Interviewer: The target site has an asparagine on a helix that hydrogen-bonds to the binder's backbone at two different residues. The target is an M10 family metallopeptidase C-terminal domain-containing protein from Salmonella enterica, possibly just one domain of it, and our design is an 83-residue minibinder.

Target: PENPDTLMDFVSGTDKINVSVAMKNANVGALAFVSEMTGKAGETVLTYDEQSGKGNVAIDLTGDGKADLLIRTYGRVTAEDIVASKN

Starting design: PSAELLARVEAAIRNNPHMIVIFRPMPDGRTLRLTLMFVTPDGRPYTLTFDDVPADRIPPDDLTPEELLRVVREQLAAREARQ

A model of the two together, with the target as the first chain:
């Protein structure tokens, strides 16, 4: 089927996505929520397609301006839904 | 679960920069669904899901690899014991 195994039903405000383990493994100390990548590690772009109802979380863990971690969802994901390392 | 599966999951938890953990609170208000997602070294996505995880076993933030591994080991052992 056309359902990639990386797509998850997601309920904004209820479900949480923890990326702190990935951040530790990549040596990233904080996320920055931005509208586009600029080559800084931790930059995170959240997108949502209103028509399809599909969300996307893209995180640049290496600082190369490309998303190294991609999470696709059915449902919007907001910054408040993401659990990241603190300090 | 086989020793090889556990070793693969442990390595991902400790070292894989693509480890994602998703928590979904269950309707009972006491448990959650825990889903681990990561990409294996050969590029394949892998998903491991545990239902009915006691919510007090997972801190809402500050999750460490050691804490996650402890919960995964407990859940795999419980799953095997129910066979």
């Amino acid at each position: 089927p056309e359902n990639p195994d990386t797509l998850m039903d997601f309920v904004s405000g209820t479900d949480k996505i923890n990326v702190s383990v990935a951040m530790k493994n990549a040596n990233v100390g904080a996320l920055a929520f931005v509208s586009e990548m600029t080559g800084k590690a931790g930059e995170t772009v959240l997108t949502y397609d209103e028509q399809s109802g599909k969300g996307n979380v893209a995180i640049d863990l290496t600082g190369d301006g490309k998303a190294d971690l991609l999470i696709r969802t059915y449902g919007r994901v907001t910054a408040e839904d993401i659990v990241a390392s603190k300090n | 679960p086989s020793a090889e599966l556990l070793a693969r999951v442990e390595a991902a938890i400790r070292n894989n920069p693509h480890m994602i953990v998703i928590f979904r609170p269950m309707p009972d208000g006491r448990t959650l669904r825990l889903t681990l997602m990561f990409v294996t070294p050969d590029g394949r996505p892998y998903t491991l899901t545990f239902d009915d995880v006691p919510a007090d076993r997972i801190p809402p933030d500050d999750l460490t690899p050691e804490e996650l591994l402890r919960v995964v080991r407990e859940q795999l052992a419980a799953r095997e014991a129910r066979q």

How do they fit together?

Designer: That asparagine is the target's Asn25, held by the binder's Ile13 and Asn16. The binder's first strand also pairs, backbone to backbone, with the target's Lys16 and Asn18. All structures and outcomes here are computed, so experiments might show something different.

Interviewer: The first candidate changes valine 21 to asparagine and methionine 37 to asparagine. The valine's backbone pairs with the target's Asn18, and the methionine rests on its Thr6 and Met8. Is this an improvement?

Designer: No, it's a predicted step backward. The pairing survives, and the binder's Asn37 hydrogen-bonds to the target's Thr6 but leaves Met8. Lost nonpolar packing may be the cost, though either substitution could be responsible.

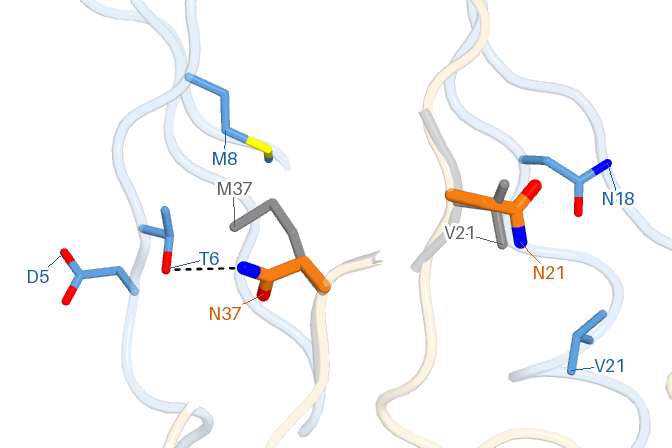
Valine 21 to asparagine and methionine 37 to asparagine near the target's Thr6, Met8 and Asn18, with old side chains gray, new ones orange and target residues blue. Each close-up shows one of several predicted models, with close polar atoms joined by dashes; the discussion ignores those that don't recur across predictions.

Interviewer: Suppose we swap asparagine 15 to tyrosine and proline 25 to asparagine. The first grazes the target's Asn25, and the second sits against its Thr14. An upgrade?

Designer: No, a predicted downgrade. The tyrosine gains nothing, the new asparagine hardly reaches the target's Thr14, and polar contacts disappear elsewhere. The proline may help hold the strand's end in place.

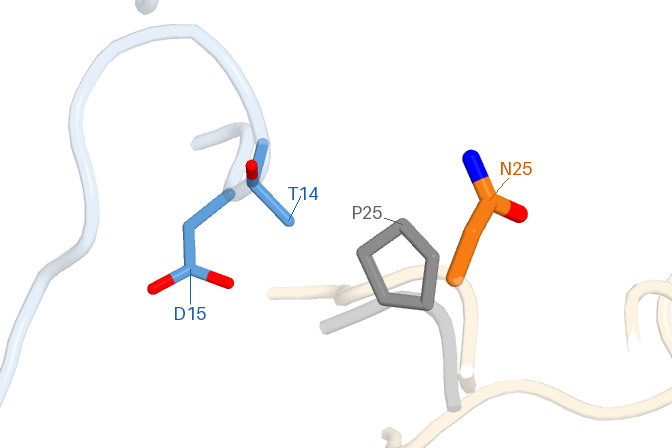
Proline 25 to asparagine, beside the target's Thr14 and Asp15.

Interviewer: Take arginine 24 to tryptophan with threonine 35 to serine. The arginine forms a salt bridge with the target's Asp15 and hydrogen-bonds to its Asp9 backbone, while the threonine brushes its Met8. Is this the better binder?

Designer: No, it's predicted far worse. No reliable bound arrangement emerges, so contacts can't explain it. A bulky ring may suit that acidic patch poorly.

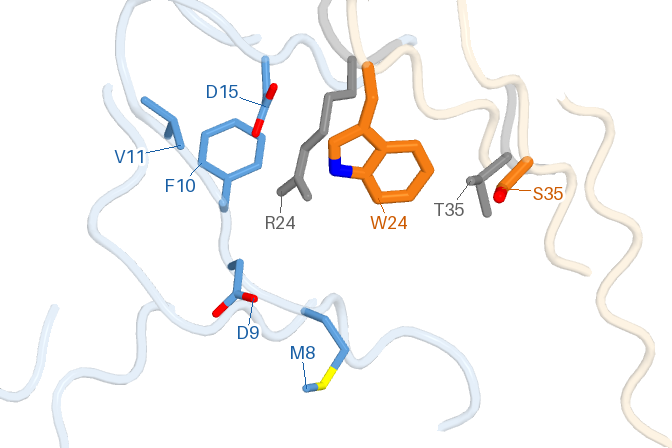
Arginine 24 to tryptophan and threonine 35 to serine, near the target's Met8, Asp9 and Asp15.

Interviewer: Rank arginine 24 to glycine, which removes that same salt bridge, against the best design so far.

Designer: They look equivalent in the predictions. Glycine only skims the target's Thr14 and Asp15, while the binder's Ile22 gains contact with the target's Phe10. The salt bridge seems dispensable, perhaps because water competes for those charges.

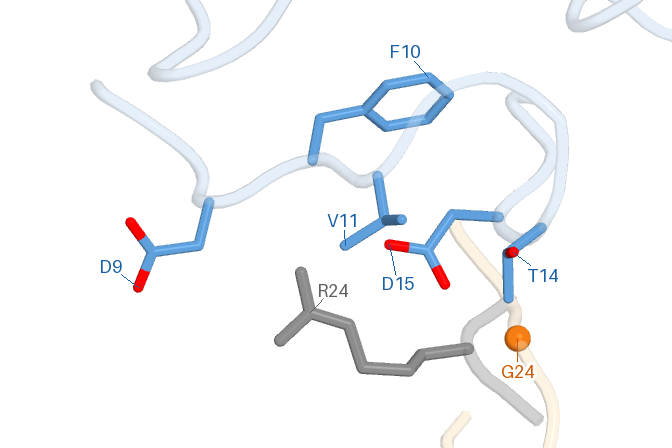
Arginine 24 to glycine, near the target's Asp9, Thr14 and Asp15.

Interviewer: Are arginine 14 to histidine and proline 60 to phenylalanine an improvement? The old residues lightly touch the target's Asn25 and Val83, respectively.

Designer: No, predicted binding is on par. Both replacements stay at the fringe, with the phenylalanine also grazing the target's Asn18. Its ring apparently finds little to lie against.

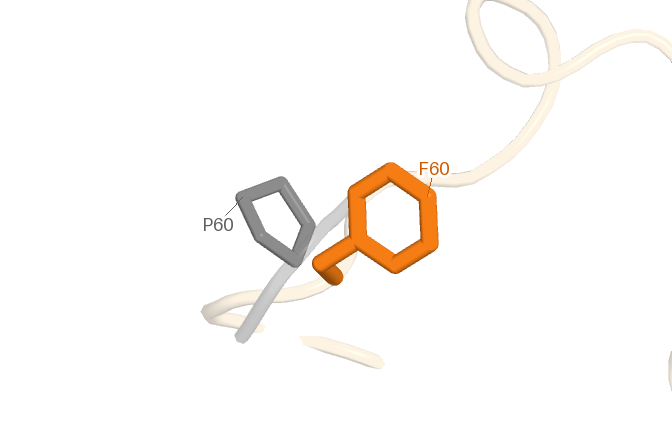
Proline 60 to phenylalanine, with no target residue close enough to be drawn.

Interviewer: Would asparagine 16 to arginine with aspartate 62 to glutamate be an upgrade? The asparagine's backbone bonds to the target's Asn25, and the aspartate just reaches its Lys86.

Designer: No, the model makes it a downgrade. The backbone bond stays and the glutamate brushes the target's Ser85. But the binder's Pro17 leaves the target's Ala26, and the binder's Asp61 trades a salt bridge with the target's Lys86 for a backbone bond to Ser85. Both loops may have shifted.

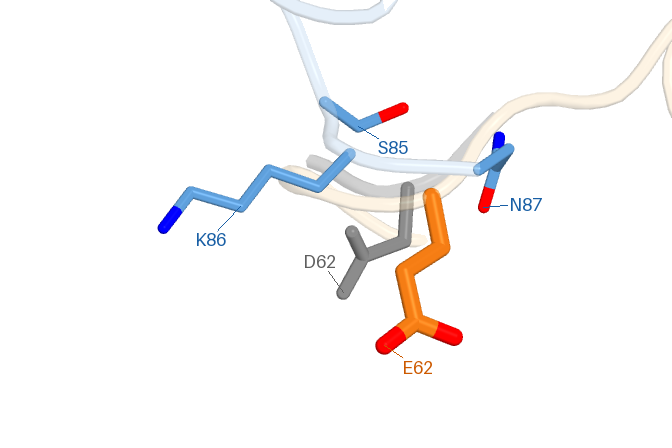
Aspartate 62 to glutamate, near the target's Ser85, Lys86 and Asn87.

Interviewer: Consider asparagine 15 to leucine, beside the target's Asn25, with arginine 24 to tyrosine, at its Asp9 and Asp15. A better binder?

Designer: No, predicted far worse, with no trustworthy placement on the target. Since glycine is tolerated at position 24, I suspect the ring's bulk more than the missing charge, though the leucine could contribute.

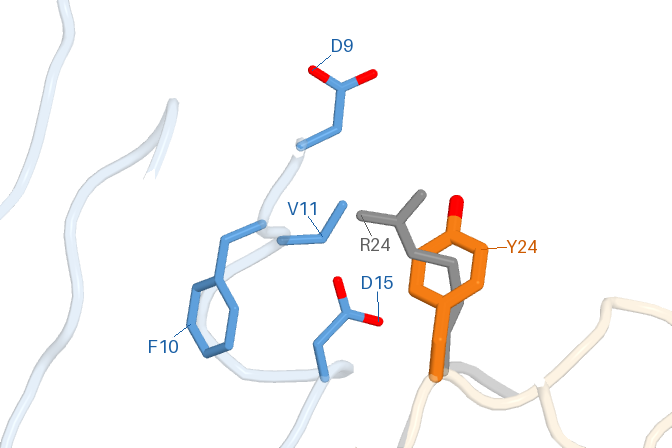
Arginine 24 to tyrosine, near the target's Asp9, Phe10 and Asp15.

Interviewer: How does arginine 24 to tryptophan rank when paired with threonine 35 to aspartate? Again, the old residues meet the target's acidic patch and Met8.

Designer: The best design so far is expected to bind far more strongly. This candidate also finds no convincing fit. An aromatic at position 24 is the common thread, although it never appears alone.

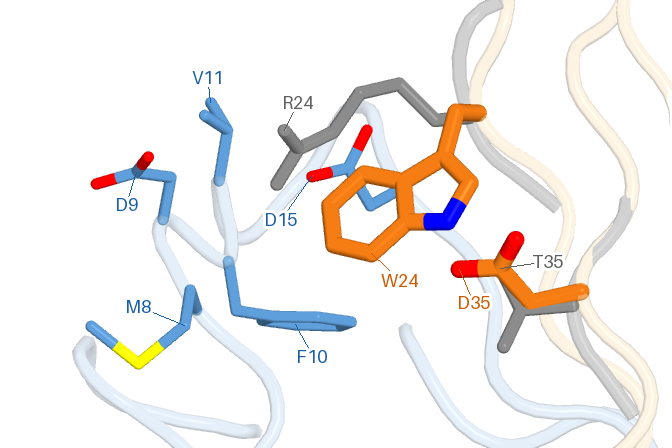
Arginine 24 to tryptophan and threonine 35 to aspartate, near the target's Met8, Asp9 and Asp15.

Interviewer: Is asparagine 16 to arginine with phenylalanine 23 to tryptophan an improvement? The asparagine holds the target's Asn25, while the phenylalanine pairs with its Lys16 and leans on its Asn18.

Designer: No, it's a large predicted step backward. Both backbone bonds persist, and the tryptophan adds packing against the target's Lys16 and Val83. Yet the contacts with the target's Ala26 and Lys86 vanish, as in the other Arg16 candidate. That casts suspicion on the arginine without clearing the tryptophan.

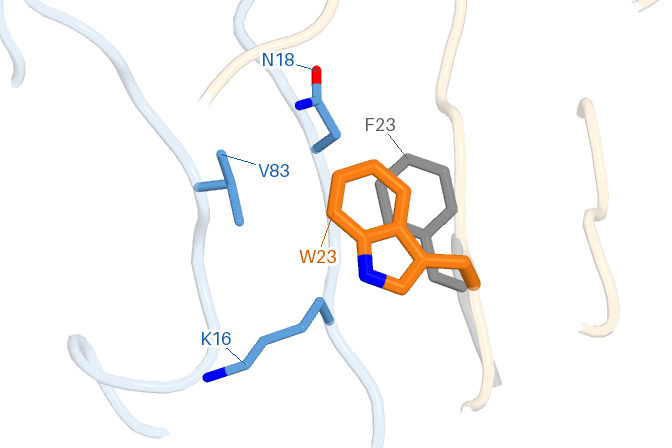
Phenylalanine 23 to tryptophan, beside the target's Lys16, Asn18 and Val83.

Interviewer: Suppose we put in isoleucine 22 to threonine and proline 25 to arginine. The isoleucine lies on the target's Met8 and Ile17, the proline on its Thr14. An upgrade?

Designer: No, a computed downgrade. Threonine keeps both neighbors but brings a hydroxyl into a greasy spot. The arginine scarcely meets the target's Thr14, and the binder's Arg24 loses its bond to the target's Asp9, as happens with the other replacement of this proline. Either substitution could matter.

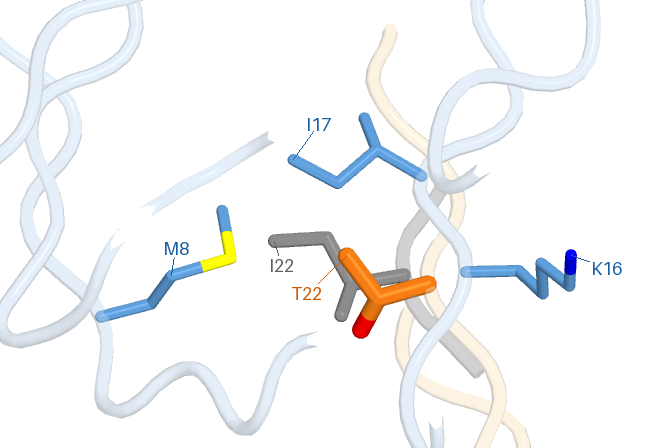
Isoleucine 22 to threonine, near the target's Met8, Lys16 and Ile17.

Interviewer: What about isoleucine 20 to valine with glutamate 67 to aspartate? The isoleucine nestles against the target's Leu69 and Ile71, and the glutamate has no lasting contact. Is this the better binder?

Designer: Yes, predicted better, and both substitutions carry forward. Valine keeps the same partners and the aspartate stays clear of the target. The smaller side chain may sit more comfortably, but the contacts don't explain the gain; the salt bridge to the target's Lys86 is even lost.

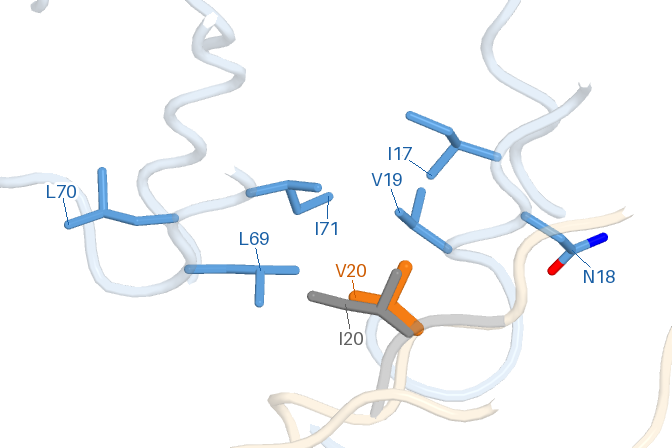
Isoleucine 20 to valine, near the target's Val19, Leu69 and Ile71.

Interviewer: Rank leucine 63 to isoleucine against that new best design. The leucine covers the target's Asn18 and Val21, and its backbone bonds to the target's Ser20.

Designer: Their predicted binding is equivalent, so leucine stays. Isoleucine keeps only the target's Asn18, while the binder's Ile22 regains contact with the target's Ile17. A similar nonpolar side chain seems sufficient.

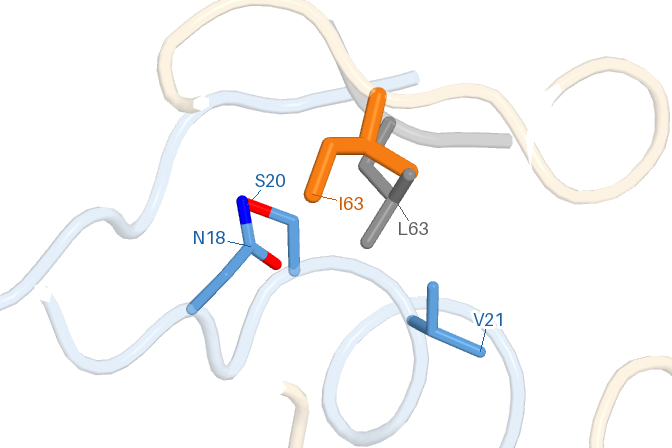
Leucine 63 to isoleucine, beside the target's Asn18, Ser20 and Val21.

Interviewer: Is leucine 63 to glycine, at that same spot, an improvement?

Designer: No, a step backward in the model. Glycine makes no stable contact. This lone substitution suggests the position needs a side chain to cover the target or steady the loop.

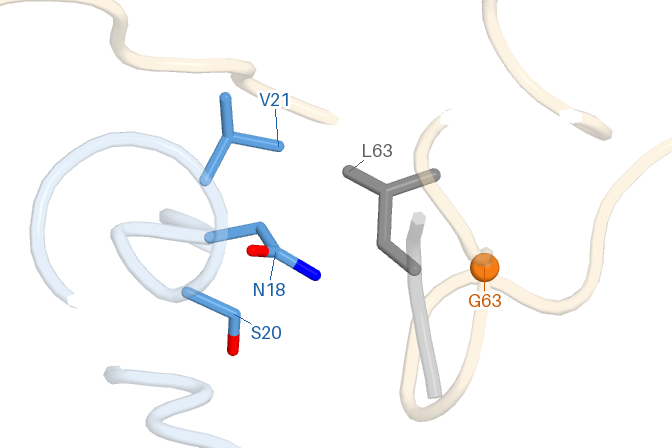
Leucine 63 to glycine, beside the target's Asn18, Ser20 and Val21.

Interviewer: Would proline 65 to arginine be an upgrade? The proline, in the binder's second helix, rests against the target's Lys24.

Designer: Yes, a predicted upgrade, and it's kept. The arginine hydrogen-bonds to the target's Asn25, though the binder's Leu63 loses its bond to the target's Ser20. A long hydrogen-bond donor probably helps by reaching an asparagine the binder's backbone already holds.

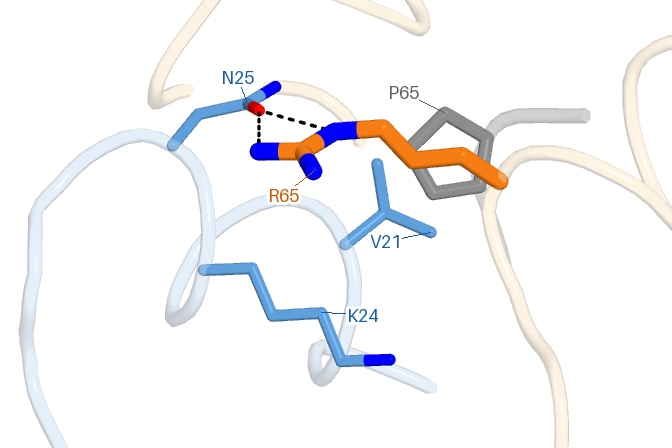
Proline 65 to arginine, near the target's Val21, Lys24 and Asn25.

Interviewer: Take leucine 63 to phenylalanine with leucine 68 to tyrosine. The first covers the target's Asn18 and Val21, and the second only skims that valine. A better binder?

Designer: No, predicted far worse. The tyrosine presses on the target's Val21, but the phenylalanine hardly touches it. Both backbone bonds to the target's Asn25 go, along with the Ala26 contact. The added bulk may push that target helix away.

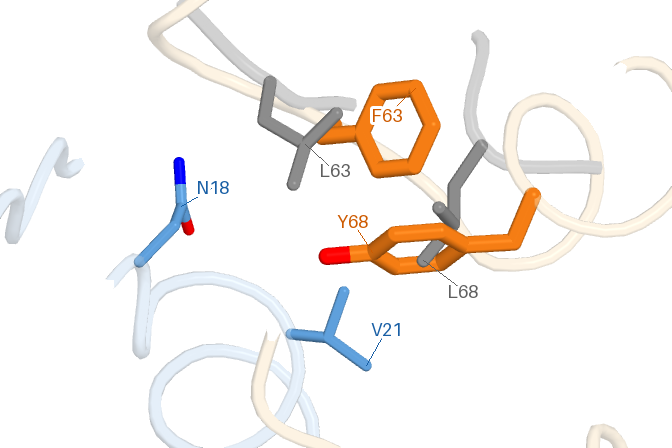
Leucine 63 to phenylalanine and leucine 68 to tyrosine, near the target's Asn18 and Val21.

Interviewer: Rank threonine 64 to tryptophan with arginine 65 to leucine. The threonine has no regular partner, and the arginine bonds to the target's Asn25.

Designer: The best design so far is predicted to bind more strongly. The tryptophan lies on the target's Lys24 and the leucine grazes its Val21, but Asn25 loses its bonds to both the arginine and the binder's backbone. New packing apparently doesn't make up for that.

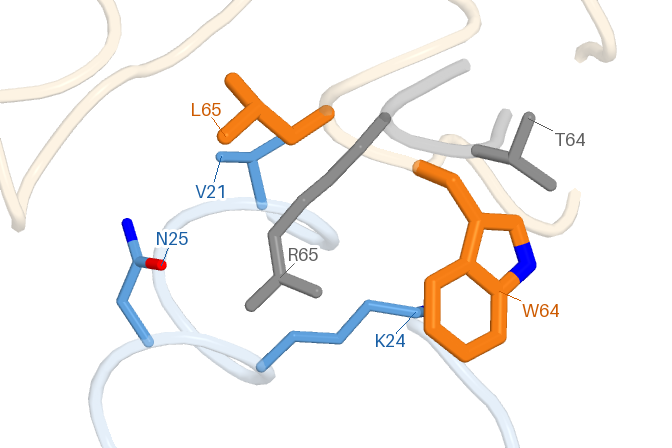
Threonine 64 to tryptophan and arginine 65 to leucine, near the target's Val21, Lys24 and Asn25.

Interviewer: Are arginine 8 to leucine and proline 59 to serine an improvement? Neither old residue consistently touches the target.

Designer: Yes, a predicted improvement, and both carry forward. Neither replacement holds a target contact either, but the binder's Pro60 now rests on the target's Lys16. Serine may let that loop settle, or leucine may steady the first helix; the contacts leave the cause open.

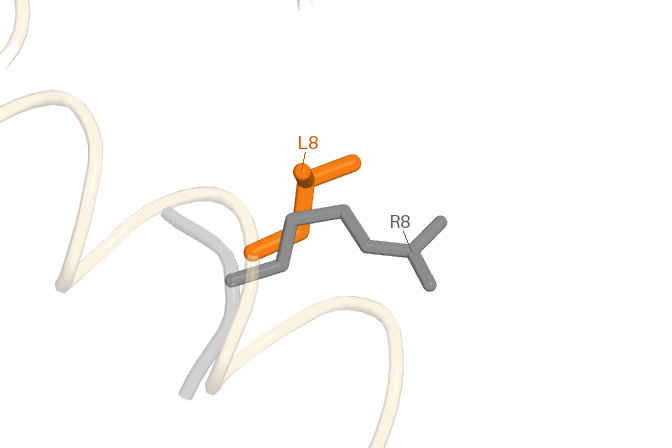
Arginine 8 to leucine, with no target residue close enough to be drawn.

Interviewer: Suppose we swap proline 45 to serine and leucine 48 to valine. The proline meets the target's Pro4, and the leucine has no steady partner. An upgrade?

Designer: No, the predictions call it a wash, so neither is kept. Serine hydrogen-bonds to the backbone of the target's Glu2 and Asn3, while valine stays out of contact. Bonds near a chain end may be worth little.

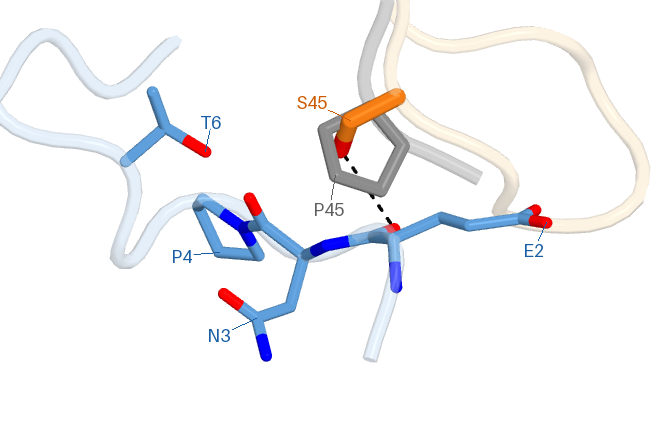
Proline 45 to serine, near the target's Glu2, Asn3 and Pro4.

Interviewer: Which design comes out best overall?

Designer: The one carrying Leu8, Val20, Ser59, Arg65 and Asp67. It's predicted to bind far better than the start, and its interface is modelled with confidence.

Final design: PSAELLALVEAAIRNNPHMVVIFRPMPDGRTLRLTLMFVTPDGRPYTLTFDDVPADRISPDDLTREDLLRVVREQLAAREARQ

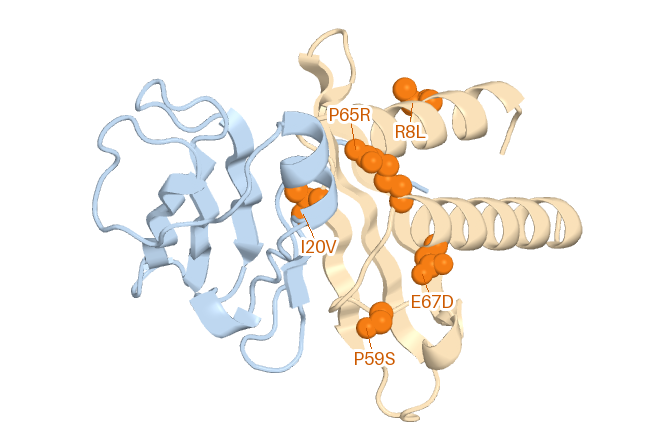
The final complex, with the target pale blue, the binder pale orange and side chains that differ from the start as orange spheres.

Interviewer: So what does this target want from a binder?

Designer: The predictions favor a strand whose Val21 and Phe23 pair with the target's Asn18 and Lys16, supported by nonpolar side chains. The binder's Val20 meets the target's Leu69 and Ile71, its Ile22 meets Met8 and Phe10, its Met37 meets Thr6 and Met8, and its Pro25 meets Thr14. They also favor holding the target's Asn25 through the backbone at binder positions 13 and 16 and an arginine at 65, with a medium aliphatic side chain at 63.

They argue against glycine at 63 and, from paired substitutions only, against aromatics at 24, extra bulk at 63 and 68, arginine at 16, polar replacements at 21, 22 and 37, and losing the proline at 25. The salt bridges look optional, and extra contacts seem a poor trade when they loosen the hold on the target's Asn25.